Designing a minibinder against a Flavobacterium RimJ/RimL N-acetyltransferase

The target was a protein N-acetyltransferase of the RimJ/RimL family from Flavobacterium, or possibly one domain of it. The binder was an 82-residue miniprotein.

Target sequence: MSNIKIDTERVFSKPLDILDYEFIYKLLNTEGWKRFIGDRNIHSNEEAKLYIDKIEKAENIKYFVITEKKTHKKIGLFTIIKREFLNHPDIGFAFLPEFNGKGFAYETSKAFMEILSKEHSGLSAITNLDNVNSIKLLKKLGLKFKEVINENDEQLNLFEIEF

Starting binder sequence: NEEAAEAAAAQASPERRRLYSLMMEAKARGDRASMRRLFRQYLALLPGVSVEETRLVLRYLDRQGLSAVLDFHDEDGRVRRQ

Predicted starting complex, target first:
């Protein structure tokens, strides 16, 4: 997992690094992140550094920072999380609002899935019931709705793909 | 020794040593509100400190059980996507 890298037409990835703290502070405080992923209560760049340190230590969580080649700006995050209740690794993504609706999430996710399909028999993804845009994207990527799951008194969509 | 380097970084200035000592005292008496306040004051000393030194400092504070006062919600306990 730590050797996974994408390099597409418009973006490349790198594993999350503590030097990404300004980007993490910005991304995790967007309305989209707070609503659909959850507020992490990061109130400063220094707290963002602590957050990154905790993610780097977690063996079941991998974050990848997505950079636009044209501008060298960090624009989003792709995540891979191993969850005990899932048969396959859970993939996720989040982009800064100005990069939504421009195909970056599809381009990024498709490239990661191509690599991951060589190492895993399938992938999972979980969405809020009302996250229409994420649902559309997951279907376009080839994931299929499996069931509604209950986790900590919340109902969520589970999507899967088998390779 | 990496832990010795971490300890040295975490206590490298009089200000860091003072706040570290106060945090350890608050921890010993179970005063989580003071620990949280002091921990944030400690973090405010780190702007301008190199990334490498920051990493050593944060690792040491975590080993001492001080970083738990900033609960970021474990990713394993939160299940959402954008």

The site centred on a target helix running from E46 to K57, where L50, Y51 and I55 lay among charged residues. Around it were loops carrying D17 to L19, D39 to H43, R83 and N152, and strands carrying I61, Y63 and I81.

All structures and binding outcomes described here were computed rather than measured. Each variant was made from, and compared with, the best design up to that point, called the parent sequence. The starting binder could not be placed reliably on the target.

1. F72W, in a binder loop, left predicted binding unchanged. Neither the phenylalanine nor the tryptophan version had a dependable position on the target, so their contacts could not be compared. The edit was not kept.

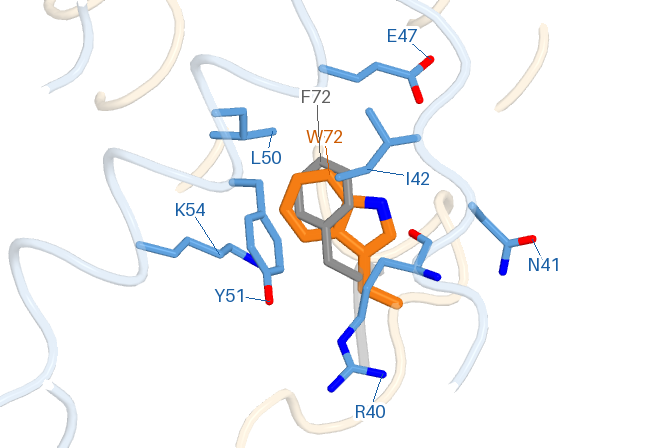
F72W near target R40, I42, L50 and Y51, with the old side chain in gray, the new one in orange and target residues in blue. Dashes in these pictures mark polar contacts in a single prediction; only those that persist from model to model count as bonds in the text.

2. R81K, in the loop at the binder's C-terminus, was predicted to be harmless but of no benefit. It exchanged one positive side chain for another, and the binding mode remained unresolved. The parent sequence stayed the same.

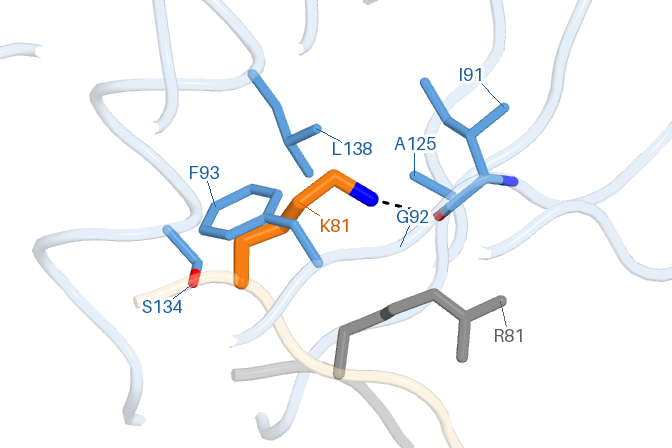
R81K with target I91, F93 and L138, the old binder superimposed on the new pose.

3. L58F, in binder helix 4, was predicted to stabilize the complex greatly. Where there had been no reliable interface, F58 now rested against K49, L50 and D53 of the target helix. The broad ring probably covered the target leucine and the hydrocarbon parts of its charged neighbours better than the smaller side chain could. This variant became the parent sequence.

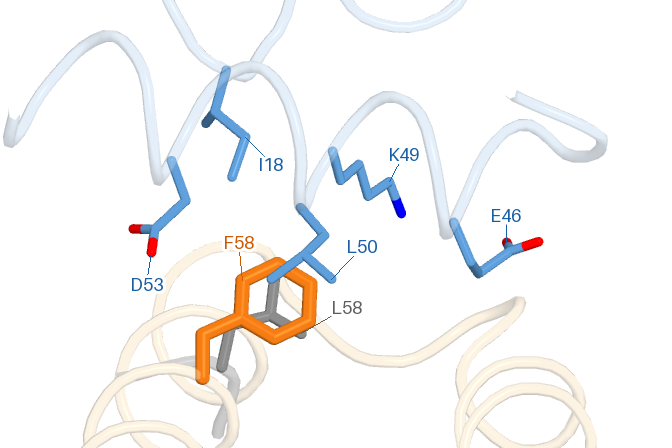
L58F with target K49, L50 and D53.

4. For D71S, in a binder loop, the predicted effect was neutral. The aspartate had only grazed target R40 and N41, and the serine made no persistent contact, suggesting that this charge contributed little. D71 was retained.

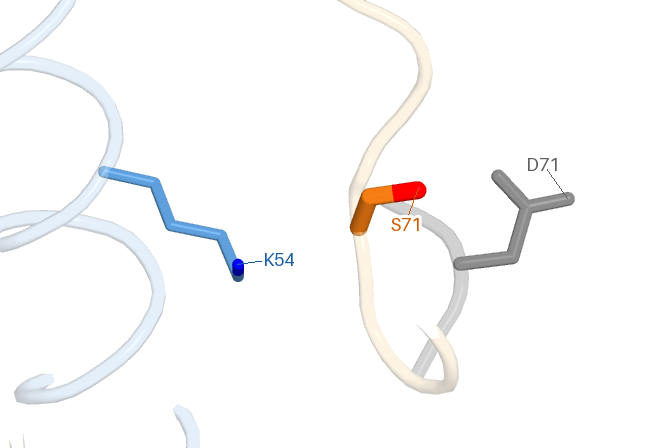
D71S with target K54.

5. R40L in binder helix 3, together with the loop edit S67Y, reduced predicted binding. Binder R40 had formed a salt bridge with target E47 and hydrogen bonds to H43 and the N41 backbone, whereas leucine merely lay against E47. Binder Y67 traded a backbone hydrogen bond to target K54 for packing on L50 and a hydrogen bond to D53. The lost polar links may have outweighed the added packing, although the edits were not tested separately. Both were discarded.

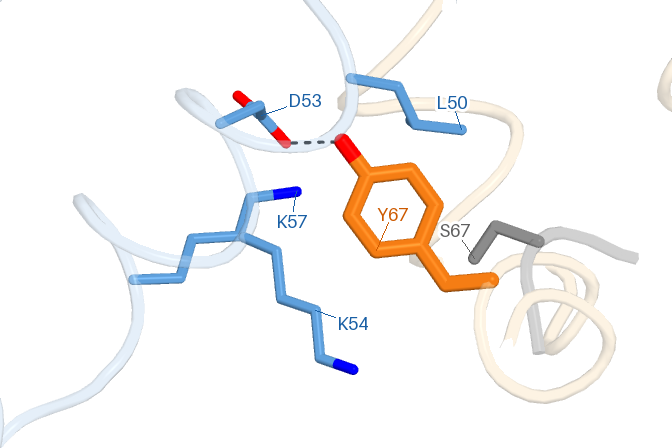
S67Y with target L50, D53 and K54.

6. The binder loop edits A68E and G77L were together predicted to be helpful. A68 had brushed target K54, and E68 found no regular partner. L77 preserved the glycine's backbone hydrogen bond to target R83 and added packing against Y51, while binder L70 gained contact with target L50. Covering the tyrosine with a nonpolar side chain was a plausible source of the gain, but neither edit could be credited alone. Both entered the parent sequence.

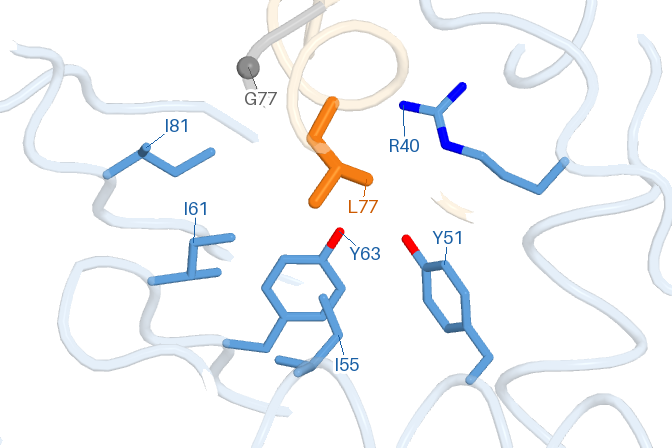
G77L with target Y51, I55 and I81, the old binder superimposed on the new pose.

7. F72W, made in this new parent sequence, was expected to hurt binding. Binder F72 had nestled among target R40, I42, L50, Y51 and K54. Tryptophan hydrogen-bonded to the target R40 backbone and reached E47, but no longer packed against R40 or K54. Binder D62 and S67 gained polar links to target K54, while binder R55 lost its salt bridge to target D17 and binder L70 left target L50. The larger ring seemed to fit only by disturbing other contacts, and was not kept.

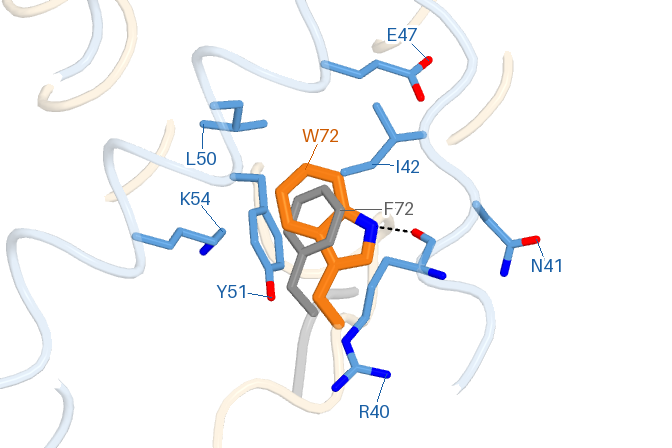
F72W with target R40, I42, E47, L50, Y51 and K54.

8. Pairing R40H in binder helix 3 with the loop edit L77M was predicted to destabilize the complex. Histidine scarcely reached target E47, losing the arginine's salt bridge there and its hydrogen bond to H43. Binder M77 spread over target Y51, K54 and I55, but lacked the backbone hydrogen bond to R83. Either edit could have been responsible, and neither was carried forward.

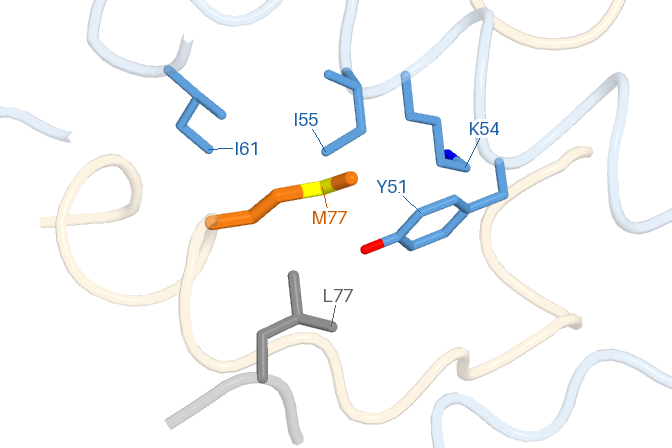
L77M with target Y51, K54 and I55, the old binder superimposed on the new pose.

9. V51N, in binder helix 4, had a strongly negative predicted effect. Valine had sat against target I18 and L19. Asparagine still touched I18 and hydrogen-bonded to target K49, but lost L19. A polar amide probably suited this hydrophobic patch poorly, since it must shed water to lie there. V51 stayed.

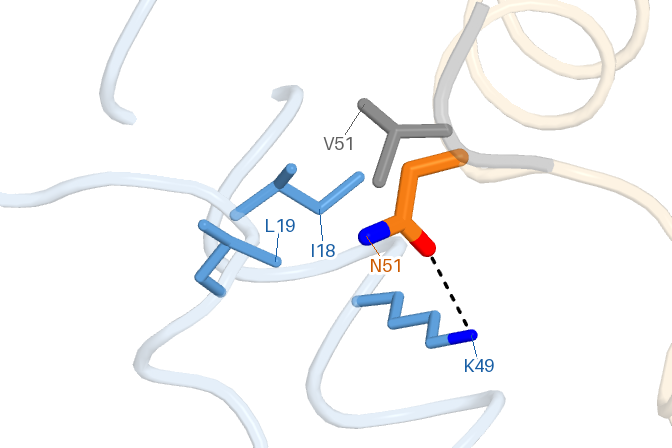
V51N with target I18, L19 and K49.

10. V79W, in the binder's terminal loop, was predicted to be harmful. Valine had made only glancing contact with target F36, and tryptophan did no more with target R40, I81 and R83. Binder R40 gained a hydrogen bond to the target N41 backbone, but binder R55 lost its salt bridge to target D17. The local contacts did not clearly explain the decline, and the edit was dropped.

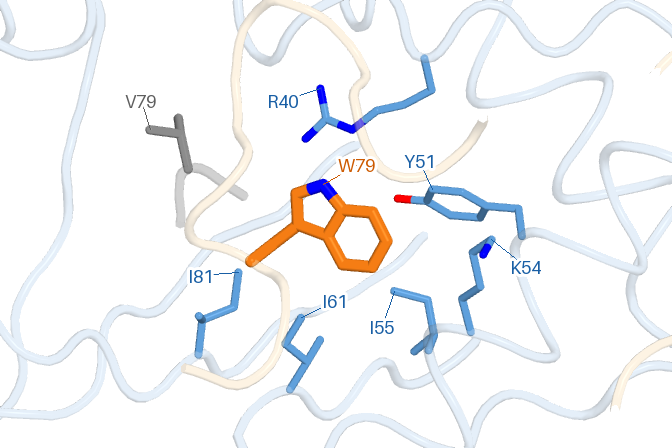
V79W with target R40, Y51 and I81, the old binder superimposed on the new pose.

11. With L70M, in a binder loop, predicted binding was improved. Leucine had packed against target E47 and L50. Methionine kept L50, gave up E47 and gained a backbone hydrogen bond to K54 as the binder shifted on the target. Its flexible, unbranched side chain may have let the loop settle more favorably. The edit joined the parent sequence.

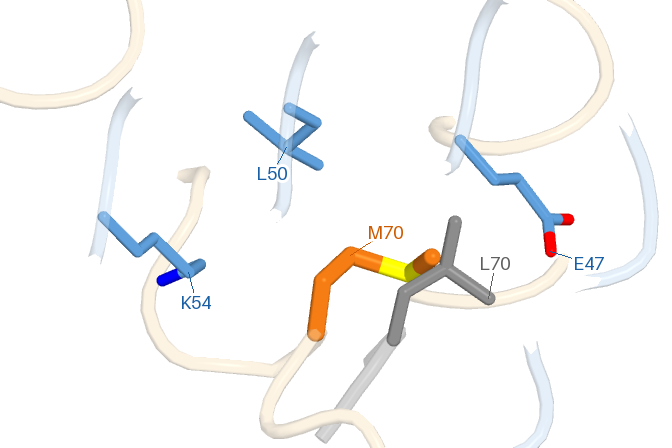
L70M with target E47, L50 and K54.

12. H73V, in the same loop, was expected to hurt binding severely. Histidine had leaned on target N41, whereas valine had no lasting contact. The binder moved, its M70 losing the backbone hydrogen bond to target K54 and its D74 losing packing on target R40. New contacts, including a salt bridge from binder D76 to target R40, did not compensate. The short, β-branched valine may have both lacked reach and altered the loop's shape. H73 was retained.

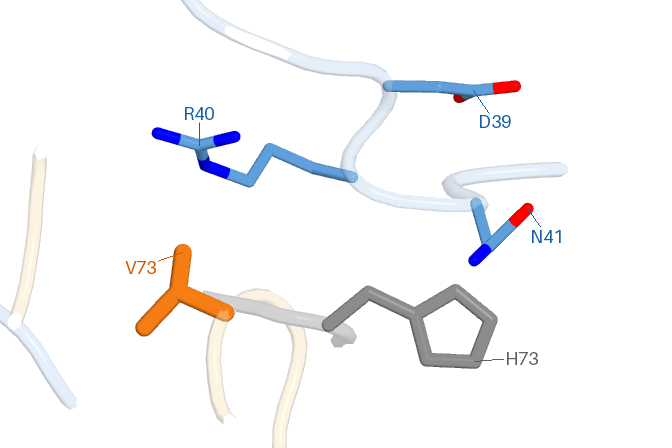
H73V with target D39, R40 and N41.

13. Combining the binder loop edits F72W and R78K greatly reduced predicted binding. W72 reached target N41 but lost the phenylalanine's contacts with I42 and E47. Binder K78 made a backbone hydrogen bond to target R83, where the arginine had been unengaged. As the pose changed, binder M70 lost its bond to target K54, and binder H73 and D74 stopped packing on target N41 and R40, respectively. Variant 7 cast suspicion on the tryptophan, though the role of R78K was not isolated. Neither edit was kept.

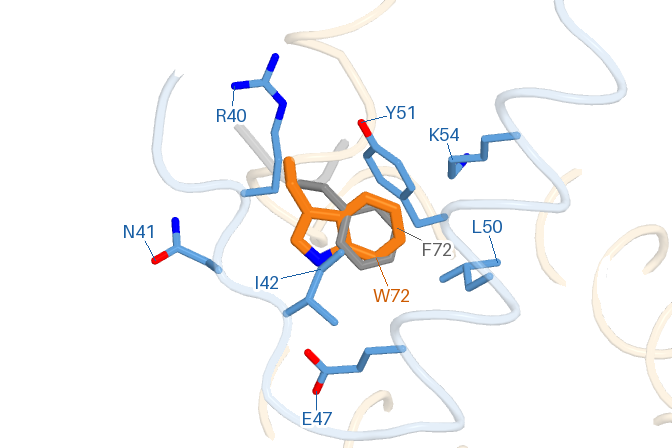
F72W with target R40, N41, I42 and E47.

14. F58L, restoring the original residue in binder helix 4, was predicted to destabilize the complex markedly. Leucine still met target K49 and L50, but not D53. The binder shifted, its E75 leaving target N152 and its M70 touching target E47. Together with variant 3, this suggested that the ring's full breadth helped to position the binder. F58 remained.

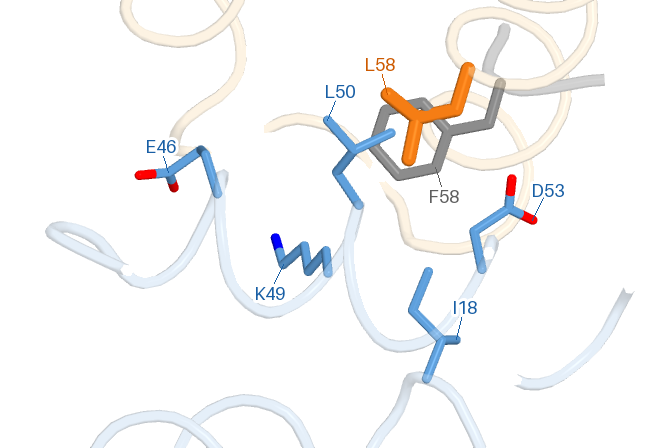
F58L with target K49, L50 and D53.

15. F72W alone, now in the parent sequence carrying M70, was predicted to be very harmful. Tryptophan hydrogen-bonded to the target R40 backbone and kept most of the phenylalanine's partners, losing E47. However, the pose moved, and despite gains elsewhere, binder M70, H73 and D74 lost the same contacts as in variant 13. Tryptophan was thus sufficient to cause those losses, probably because its bulk displaced the surrounding loop. The edit was set aside.

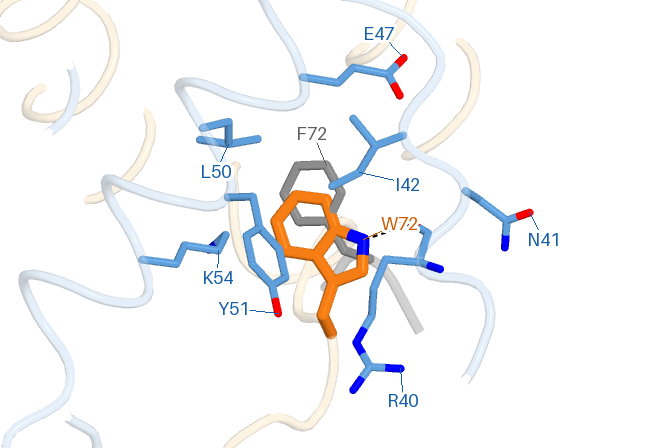
F72W with target R40, I42, L50, Y51 and K54.

16. For S67T with F72W, both in the binder's loop, the predicted effect was strongly negative. T67 replaced the serine's backbone hydrogen bond to target K54 with another hydrogen bond to that residue, and packed against L50. W72 again bonded to the target R40 backbone but lost packing on R40 and E47. In the shifted complex, binder M70 and L77 lost their links to target K54, and binder H73 left target N41. The threonine's own effect was unknown, but it did not rescue the tryptophan, and the parent sequence stood.

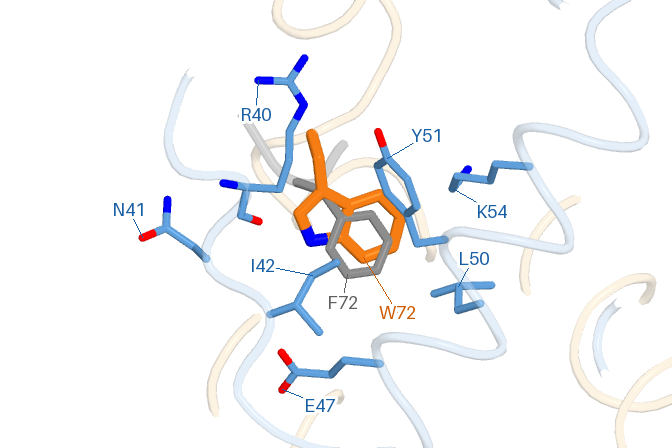
F72W with target R40, N41, E47, L50 and K54.

The best design overall was variant 11, carrying L58F, A68E, L70M and G77L. Its predicted binding was far better than that of the starting sequence, and its interface was modelled with confidence.

Final binder sequence: NEEAAEAAAAQASPERRRLYSLMMEAKARGDRASMRRLFRQYLALLPGVSVEETRLVFRYLDRQGLSEVMDFHDEDLRVRRQ

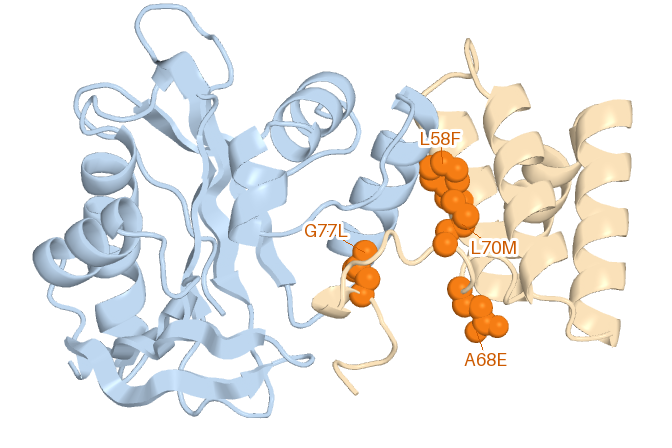
The whole final complex, with the target in pale blue, the binder in pale orange and side chains that differ from the start as orange spheres.

The predictions favored well-fitted nonpolar side chains over the target helix and the patches beside it. In binder helix 4, this meant phenylalanine at position 58 against target K49, L50 and D53, and a hydrophobic residue such as valine at 51 against target I18 and L19. In the binder loop, it meant methionine at 70 on target L50, phenylalanine at 72 between the target helix and target R40 and I42, and histidine at 73 on target N41. Leucine at 77 covered target Y51, K54 and I55, although its predicted benefit was seen only alongside A68E.

Complementary charges surrounded this core in the model. Binder R40 paired with target E47, binder R55 with target D17 and E56, binder D62 with target K57, and binder D74 and D76 with target R40 and R83, respectively. Of these, only binder R40 was edited, always with a second edit, and predicted binding fell each time. The predictions argued against tryptophan at 72 or 79, leucine at 58, asparagine at 51 and valine at 73. They generally favored preserving close packing and the seating of the loop over adding a hydrogen bond at their expense.